# Substitutions in a nanobody against a DUF6318 domain

The surface covered here is a largely aromatic patch, with two tryptophans and a tyrosine at its center and glycine-containing loops beside them. It belongs to a DUF6318 domain-containing protein from Actinomyces. The binder is a nanobody, a single antibody domain that reaches its target mainly through three loops, CDR1, CDR2 and CDR3.

Every structure and outcome below is computed, not measured, and real binding could turn out differently.

Target sequence: MDEESARGATGSVQYFLELYRYAYMTGDTTELAAMSEDGCVFCNSVVDRVNQLHKDGGWAQKWDQTVTNVRYYDKLEGYDYSRIEATIDYGEMTSYSGGTWKATTVPPTEGQKIRFAIRYTNGRWMIREGEVLS
Starting nanobody, the first reference: QVQLVESGGGSVQAGGSLRLSCAASGSDIYVIIMGWYRQAPGKQRELVAAINSDEITNYADFVKGRFTISRDNAKNTVYLQMNSLKPEDTAVYYCKALLKLSRSSKEEYNYWGQGTQVTVSS

Co-folded model of the target and the binder:
């Protein structure tokens, strides 16, 4: 994933998705934030939601997730970032609130697409932005 | 019928240690979260520590570094190792569990233990 190539970019997005789940489970956003650019609204909203969940002792149960397809798009003229479209299957996601341990459950989702804007900076791929497409 | 049975409370001098345990009884239950709350006289019940089925732990700020929570899933039992106890830790400690009455059930229930007294003398 540290190669400046389509394979390296793809590996970095897959790793970001693993850190996404890890952050929800543990409250530890350090590694997710470290590969995210400061201006990434998607990334910052994940950090905020994770911190809110864990503030009073809540957490998420580990959920099943599988990246079923990844498509790499080279930089367009005039742009300094590449794009990755990932297709992901998610199992049921359950989180528990702090204090009350009240469950919030999101049903399984198949074929969710997320588009990432990524760029190679200082020897590694950084997530510039993310957008859930459908 | 599900019951939570606490043990391990008692009196110790400041700086001492106690180990609390709590077992959830019941056939075919699935324990999602177990943990400990405490309540001193005239105060609200407050979380001390909790541990989930993935063994991810959560500690209240006032007890981090002194207490360790662990679980034995085969026995549906949670333990709280309490070290470096202070008089401020004096309270009734309650076990709490969130569980399903069977693995295939969708319904989740909260249960409380009866409480065990912890007294820390200066």
């Amino acid at each position: 994933m540290d190669e400046e190539s389509a394979r390296g970019a793809t590996g970095s997005v897959q790793y970001f998705l693993e850190l996404y789940r890890y952050a929800y489970m543990t409250g530890d956003t350090t590694e997710l934030a470290a590969m995210s650019e400061d201006g990434c609204v998607f990334c910052n909203s994940v950090v905020d939601r994770v911190n809110q969940l864990h503030k009073d002792g809540g957490w998420a149960q580990k959920w099943d997730q599988t990246v079923t397809n990844v498509r790499y798009y080279d930089k367009l003229e005039g742009y300094d970032y590449s794009r990755i479209e990932a297709t992901i299957d998610y199992g049921e996601m359950t989180s528990y609130s702090g204090g009350t341990w009240k469950a919030t459950t999101v049903p399984p989702t198949e074929g969710q697409k997320i588009r990432f804007a990524i760029r190679y900076t200082n020897g590694r791929w950084m997530i510039r932005e993310g957008e859930v497409l459908s | 019928q599900v019951q939570l049975v606490e043990s391990g409370g008692g009196s110790v001098q400041a700086g001492g240690s106690l180990r609390l345990s709590c077992a959830a009884s019941g056939s075919d239950i699935y324990v999602i979260i177990m943990g400990w709350y405490r309540q001193a006289p005239g105060k609200q019940r407050e979380l001390v520590a909790a541990i989930n089925s993935d063994e991810i732990t959560n500690y209240a700020d006032f007890v981090k570094g002194r207490f360790t929570i662990s679980r034995d899933n085969a026995k549906n039992t949670v333990y709280l190792q309490m070290n470096s106890l202070k008089p401020e830790d004096t309270a009734v400690y309650y076990c709490k569990a969130l569980l399903k009455l069977s693995r295939s059930s969708k319904e989740e229930y909260n249960y409380w233990g009866q409480g065990t007294q912890v007294t820390v003398s200066s």

Residues are numbered sequentially along each chain, not by an antibody scheme. In the starting model, the target's W59 and G57 lie in a loop, Y96 and W101 on strands, G99 in a loop and T26 in a helix. The nanobody's I33 and L98 pack against the aromatic residues. Its Y37 and K96 hydrogen-bond to the backbone of G99, and N58 does the same at G57.

Each mutant is compared with the reference, the best design so far.

## I32D/I56A

What happens if I32 in CDR1 becomes an acid and I56 in CDR2 is cut back to alanine?

The double mutant is less likely to bind, by the model, and the reference stays. I32 packs on the target's Y96, and I56 on T26. With both changed, the model finds no placement it trusts, so no new contacts can be read. Plausibly, D32 puts a charge where a greasy side chain met an aromatic ring, while A56 is too short to reach T26. The pair doesn't show which matters more.

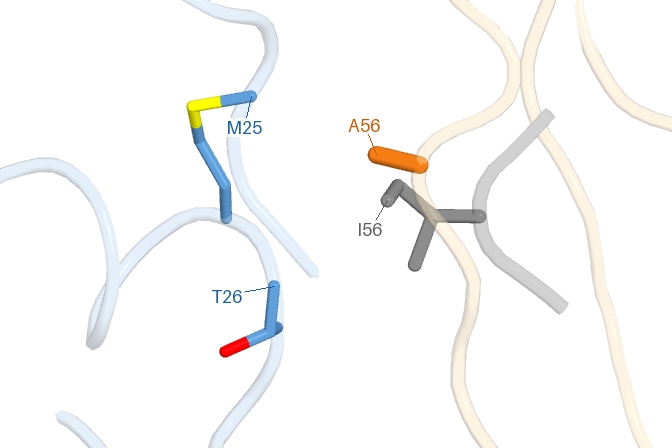
Close-up of I56A, with the old side chain in gray, the new one in orange and the target's M25 and T26 in blue. Each close-up shows one of several predicted models, with close polar atoms joined by dashes; the description keeps to bonds found in a majority of the models.

## I56P

Can proline, still nonpolar but compact and rigid, serve at position 56 in CDR2?

I56P is a poorer predicted binder, so I56 remains in the reference. The isoleucine's packing on the target's T26 has no dependable replacement, since the mutant's pose is not trustworthy. Proline's smaller side chain probably offers less to the helix, and its ring also restricts the loop's backbone.

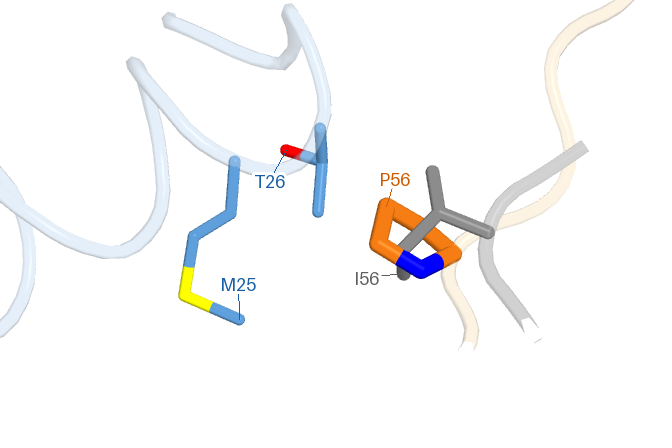
Close-up of I56P beside the target's M25 and T26.

## I51F/I56Y

What if CDR2 gains two aromatic residues, F51 and Y56?

Predicted binding is about the same, and the reference is kept. I51 has only a marginal contact with the target's W59, and F51 has no steady one. Y56 packs on M25 as well as T26, the residue I56 already touches. The whole pose also shifts, so the extra contact can't be weighed alone. One reading is that a large side chain is tolerated at 56.

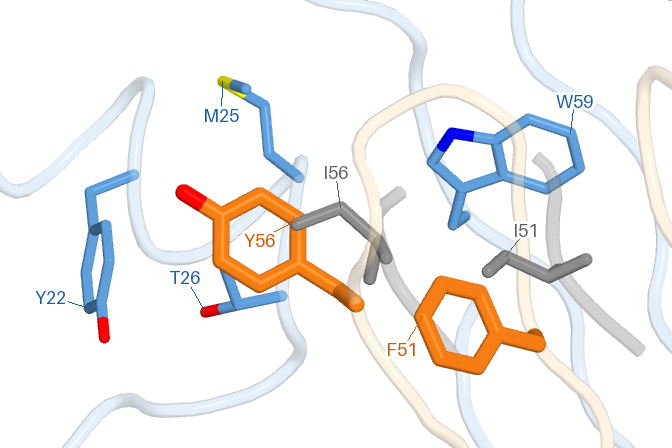
Close-up of I56Y and I51F, with the target's Y22, M25, T26 and W59.

## A97G/L98I

In CDR3, does it matter if A97 loses its methyl group and L98 is exchanged for its isomer, isoleucine?

The model expects a weaker binder, and neither substitution is carried forward. L98 packs on the target's Y96 and W101, while A97 only grazes W101. The mutant yields no reliable pose. Isoleucine is as greasy as leucine but branches closer to the backbone, so shape may count at 98. Glycine's added flexibility at 97 could contribute too.

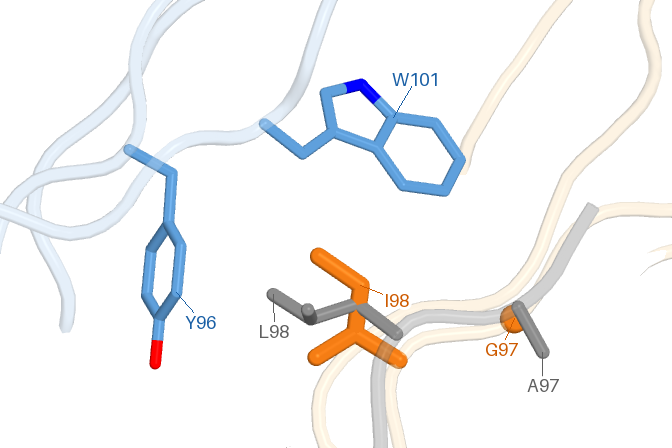
Close-up of L98I and A97G near the target's Y96 and W101.

## I51F/E108F

Here F51 returns, now with E108 in CDR3 also changed to phenylalanine. Does a ring at 108 suit the neighboring tyrosine?

This combination is predicted to destabilize the complex, and the reference doesn't change. E108 both hydrogen-bonds to and packs on the target's Y96. Phenylalanine could still pack but has no polar group to replace that bond, a likely part of the loss. With no trusted pose and two substitutions, the cause stays open.

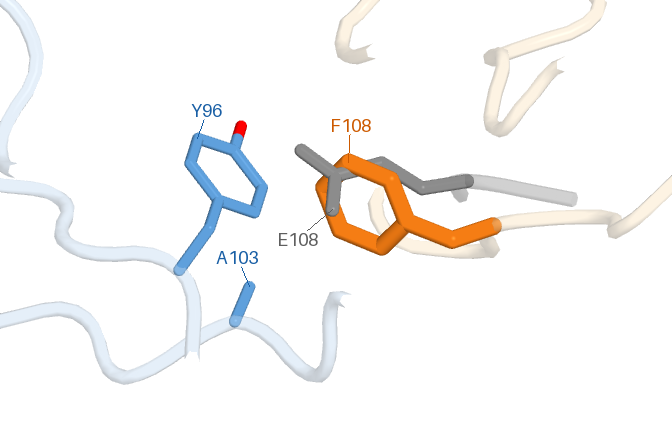
Close-up of E108F laid onto the earlier design's pose, with the target's Y96 and A103.

## R103K/N110Y

What do two more CDR3 substitutions do, one swapping R103 for another positive residue and one turning N110 into tyrosine?

The mutant is expected to be a much stronger binder, and both substitutions enter the reference. Residue 103 has no steady target contact before or after. N110 barely meets the target's T100 and W101, whereas Y110 packs on W101 and hydrogen-bonds to the backbone of both. Tyrosine can offer a ring and a hydroxyl together, which suits this spot. Elsewhere, the binder's D54 now packs on M25. The contacts point to Y110, although R103K was never tested apart from it.

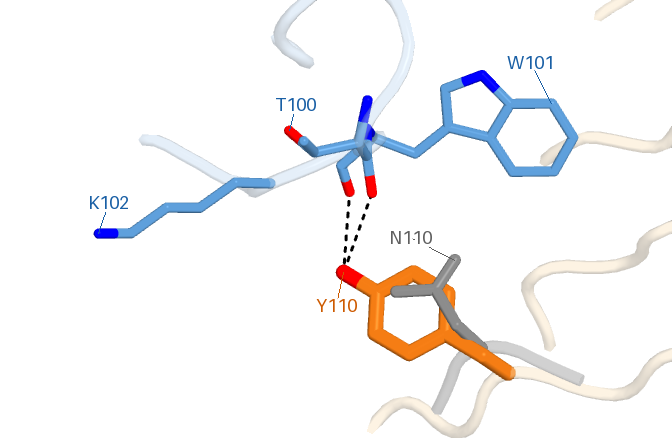
Close-up of N110Y with the target's T100, W101 and K102.

## I32L/I33L

Would leucine, equally greasy, do the work of the two neighboring isoleucines in CDR1?

There is a large predicted loss, so both isoleucines stay. I32 packs on the target's Y96, and I33 touches W59, Y96 and W101. No reliable pose survives the double change. Since size and polarity hardly differ, the likeliest explanation is shape: leucine branches farther from the backbone and may fill this space poorly.

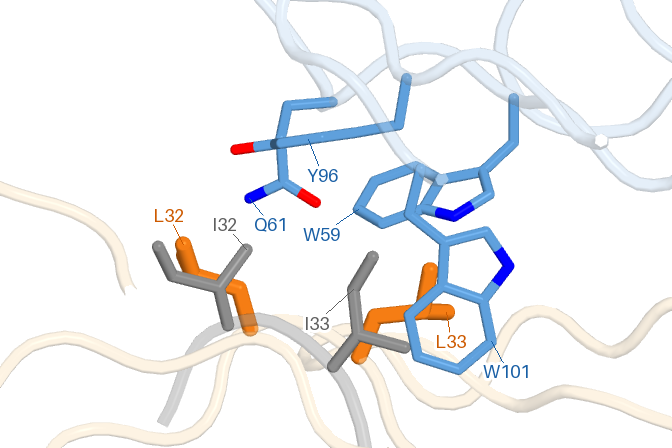
Close-up of I33L and I32L with the target's W59, Q61, Y96 and W101.

## K96Y/L98F

Can CDR3 carry aromatic residues at both 96 and 98, facing an already aromatic surface?

By the model, this mutant is far less likely to bind, and the reference keeps K96 and L98. K96 hydrogen-bonds to the backbone of the target's G99 and packs on W101, while L98 packs on Y96 and W101. None of this can be traced in the mutant, whose pose is unreliable. Two bulky rings may simply not fit where slimmer side chains did.

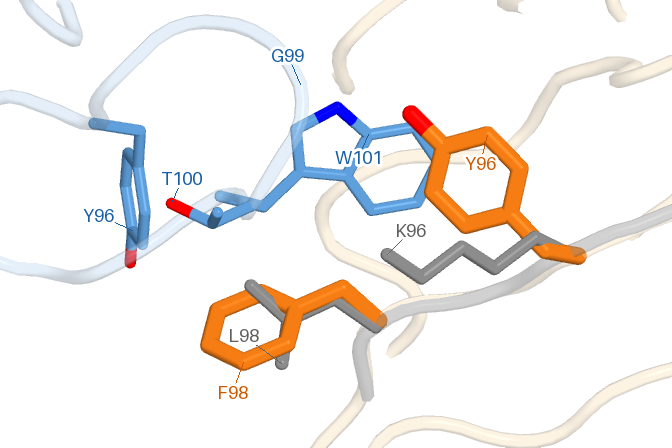
Close-up of L98F and K96Y laid onto the earlier design's pose, with the target's Y96, G99, T100 and W101.

## I56L/N58K

What if CDR2 takes leucine at 56 and a long, positively charged lysine at 58?

The pair is a better predicted binder and becomes part of the reference. L56 packs on the target's M25 and T26, where I56 reached only T26. N58 hydrogen-bonded to the backbone of G57; K58 instead bonds to the H54 side chain and the backbone of G58, while still packing on G57 and W59. Lysine's length and polar tip plausibly explain the wider reach. Y110 loses its bond to the T100 backbone, evidently a bearable cost. How the gain divides between the two substitutions is unknown.

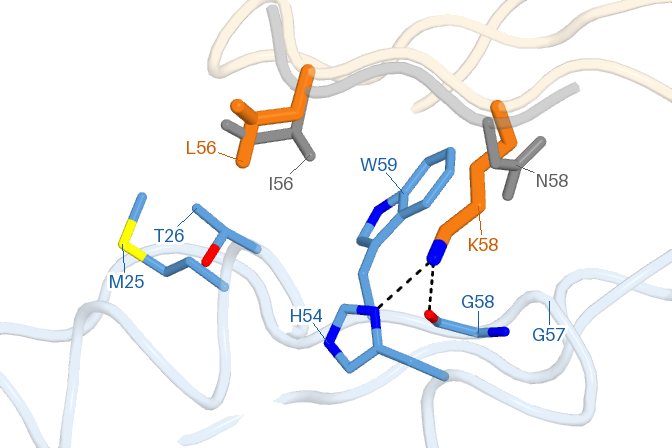
Close-up of N58K and I56L with the target's M25, T26, H54, G57, G58 and W59.

## E108Y

Is tyrosine, with both a ring and a hydroxyl, an improvement on E108?

The model sees practically no difference, and E108 stays. The glutamate's hydrogen bond to the target's Y96 disappears, but Y108 still packs on Y96 and adds A103. K58 also gains packing on G58. A fair inference is that the added packing roughly offsets the lost bond.

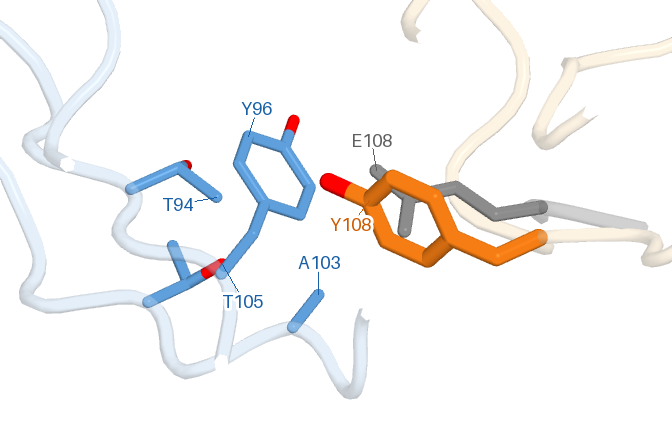
Close-up of E108Y with the target's T94, Y96, A103 and T105.

## K106R/E108V

Two CDR3 positions change: K106 to arginine, with its charge kept, and E108 to small, greasy valine. What is the net effect?

A predicted loss, and the reference stands. R106 forms a salt bridge with the target's E92, which K106 hardly met. V108, however, has no steady contact, so both the hydrogen bond to Y96 and the packing there are gone. K58's new packing on G58 doesn't rescue the mutant. Valine is probably too short and nonpolar for position 108, and the new salt bridge seems not to compensate.

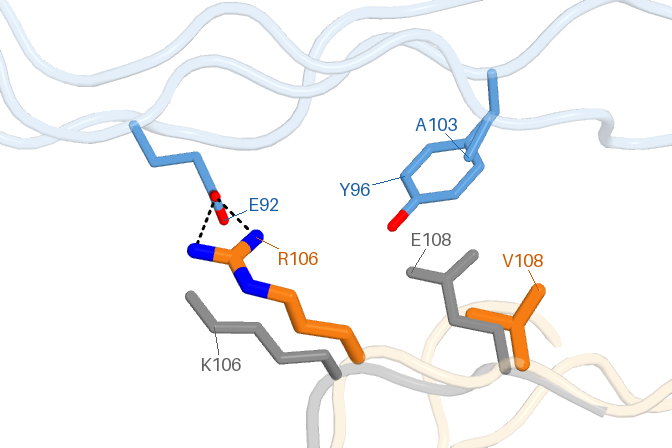
Close-up of E108V and K106R with the target's E92, Y96 and A103.

## N52F/K58H

What if N52 in CDR2 becomes phenylalanine while K58 becomes histidine?

The complex is predicted to be strongly destabilized, and neither substitution is kept. N52 packs on the target's W59. K58 packs on G57 and W59 and hydrogen-bonds to H54 and the backbone of G58. The mutant's pose can't be trusted. Histidine is shorter than lysine and may not span the same contacts, while F52 may be too bulky beside W59. The two effects remain entangled.

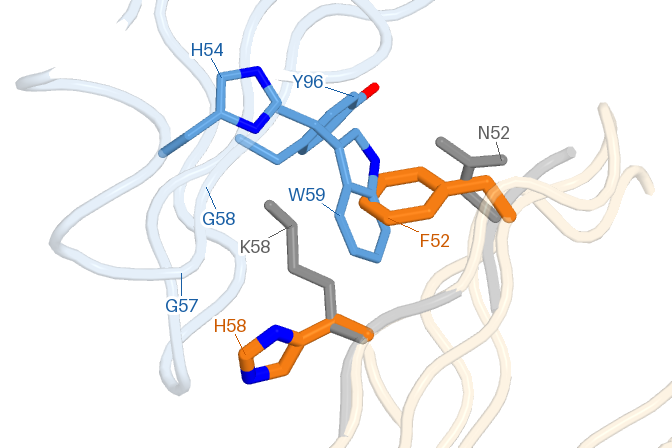
Close-up of K58H and N52F laid onto the earlier design's pose, with the target's H54, G57, G58, W59 and Y96.

## N52V/D54E

Does CDR2 accept a nonpolar valine at 52 and, at 54, an acid one carbon longer?

The predicted loss is again large, and N52 and D54 remain. N52 packs on the target's W59; D54 packs on M25 and hydrogen-bonds to the backbone of K62. No confident arrangement replaces these. Valine removes the polar amide, and glutamate's extra length may disturb a closely fitted acid, but the contacts don't say which change does the damage.

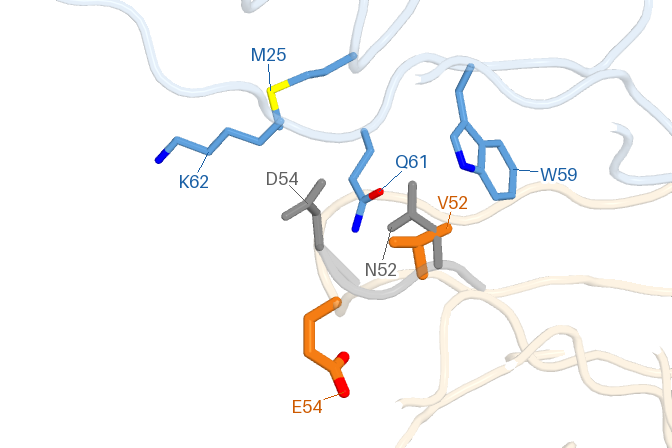
Close-up of D54E and N52V laid onto the earlier design's pose, with the target's M25, W59, Q61 and K62.

## E108R

What if the charge at CDR3 position 108 is reversed, from glutamate to a longer arginine?

E108R is more likely to bind, by the model, and R108 joins the reference. The hydrogen bond to the target's Y96 survives, and packing moves from Y96 to A103. K58 also packs on G58, while the binder's S53 loses a hydrogen bond to Q61. Arginine's length and polar end probably let it keep the bond and reach farther along the strand.

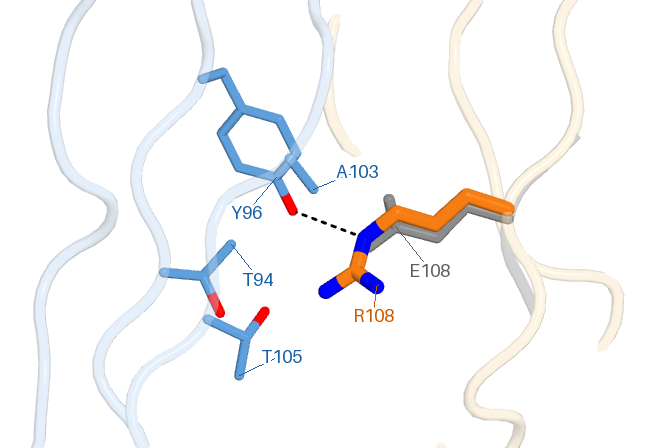
Close-up of E108R with the target's T94, Y96, A103 and T105.

## I32L

With I33 left alone, is leucine acceptable at CDR1 position 32?

No: it is expected to be a weaker binder, and I32 stays. The isoleucine's packing on the target's Y96 is lost, and L32 finds no steady partner. A50 gains packing on W101, but K58 loses its packing on G58. With similar size and polarity, the difference in branching is again the plausible cause.

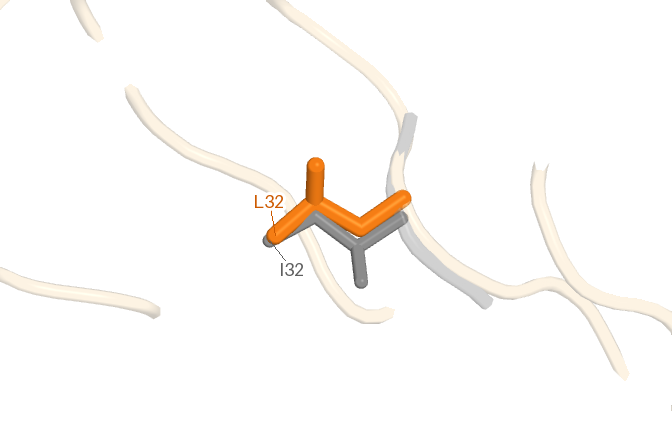
Close-up of I32L, with the old binder laid onto the new pose and no target residue near enough to be drawn.

## R108P

Could compact, rigid proline replace R108 in CDR3?

The substitution brings a predicted loss, so R108 is retained. Its hydrogen bond to the target's Y96 and its packing on A103 both vanish, and P108 makes no steady contact. Proline's short, nonpolar side chain can neither form that bond nor reach as far.

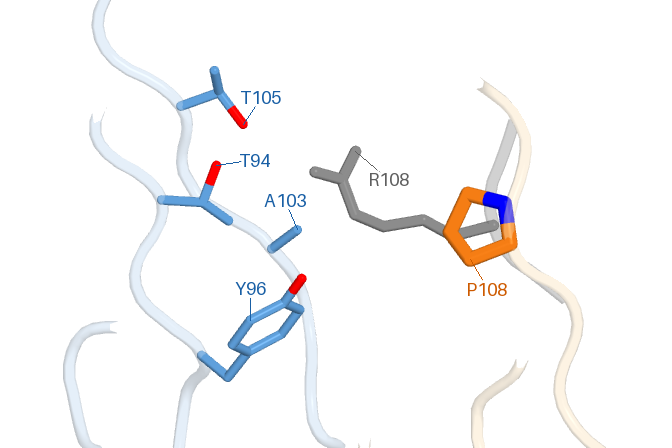
Close-up of R108P with the target's T94, Y96, A103 and T105.

## K96E/L98R

What if CDR3 reverses the charge at 96 and places a positive charge at 98?

This is a much poorer predicted binder, and the reference is unchanged. K96 hydrogen-bonds to the backbone of the target's G99 and packs on W101; L98 packs on Y96 and W101. The mutant has no dependable pose. R98 likely puts charge where a greasy side chain was packed, and E96 can't supply lysine's positive end. Their separate shares are unresolved.

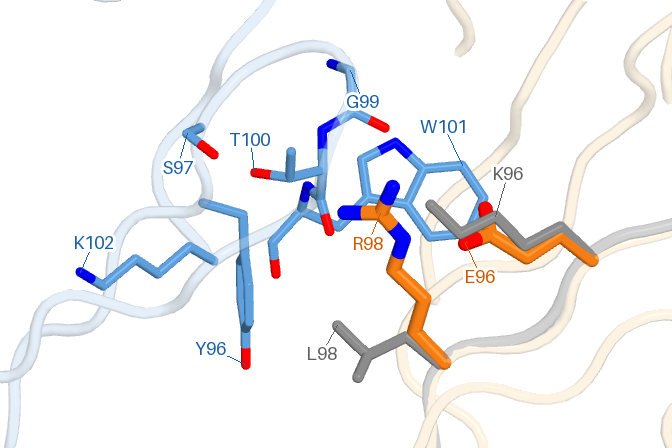
Close-up of L98R and K96E laid onto the earlier design's pose, with the target's Y96, S97, G99, T100, W101 and K102.

## The best design

The best design carries R103K/N110Y, I56L/N58K and E108R. It is predicted to bind far better than the starting nanobody, though the model is only moderately confident in its interface.

Best nanobody: QVQLVESGGGSVQAGGSLRLSCAASGSDIYVIIMGWYRQAPGKQRELVAAINSDELTKYADFVKGRFTISRDNAKNTVYLQMNSLKPEDTAVYYCKALLKLSKSSKERYYYWGQGTQVTVSS

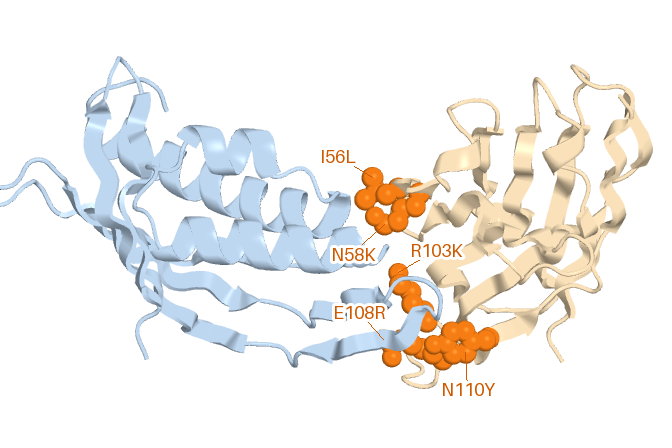
The whole final complex, with the target in pale blue, the binder in pale orange and the side chains that differ from the start as orange spheres.

## What this target wants from a binder

The predictions favor a greasy, well-shaped core against the target's W59, Y96 and W101. Isoleucine is favored at 32, where leucine alone does worse, and keeping I33 looks prudent. L98 also looks worth keeping: isoleucine, phenylalanine and arginine all accompany losses there, though always beside a second change.

Around that core, long or polar side chains do well. K96 reaches the G99 backbone, and K58 reaches H54 and G58. Tyrosine at 110 pairs a ring against W101 with a backbone hydrogen bond. Position 108 favors a polar side chain: arginine is best, glutamate and tyrosine are about equal, and proline is worse. Phenylalanine and valine also fare worse, but only in pairs.

In CDR2, position 56 favors a side chain large enough to pack on M25 and T26, such as leucine; proline does worse, as does alanine in its pair. N52 and D54 are best left alone, though their substitutions were never separated. What to avoid, by these predictions, is charge within the greasy core, short nonpolar residues at 108, and the assumption that a similar side chain will fit equally well.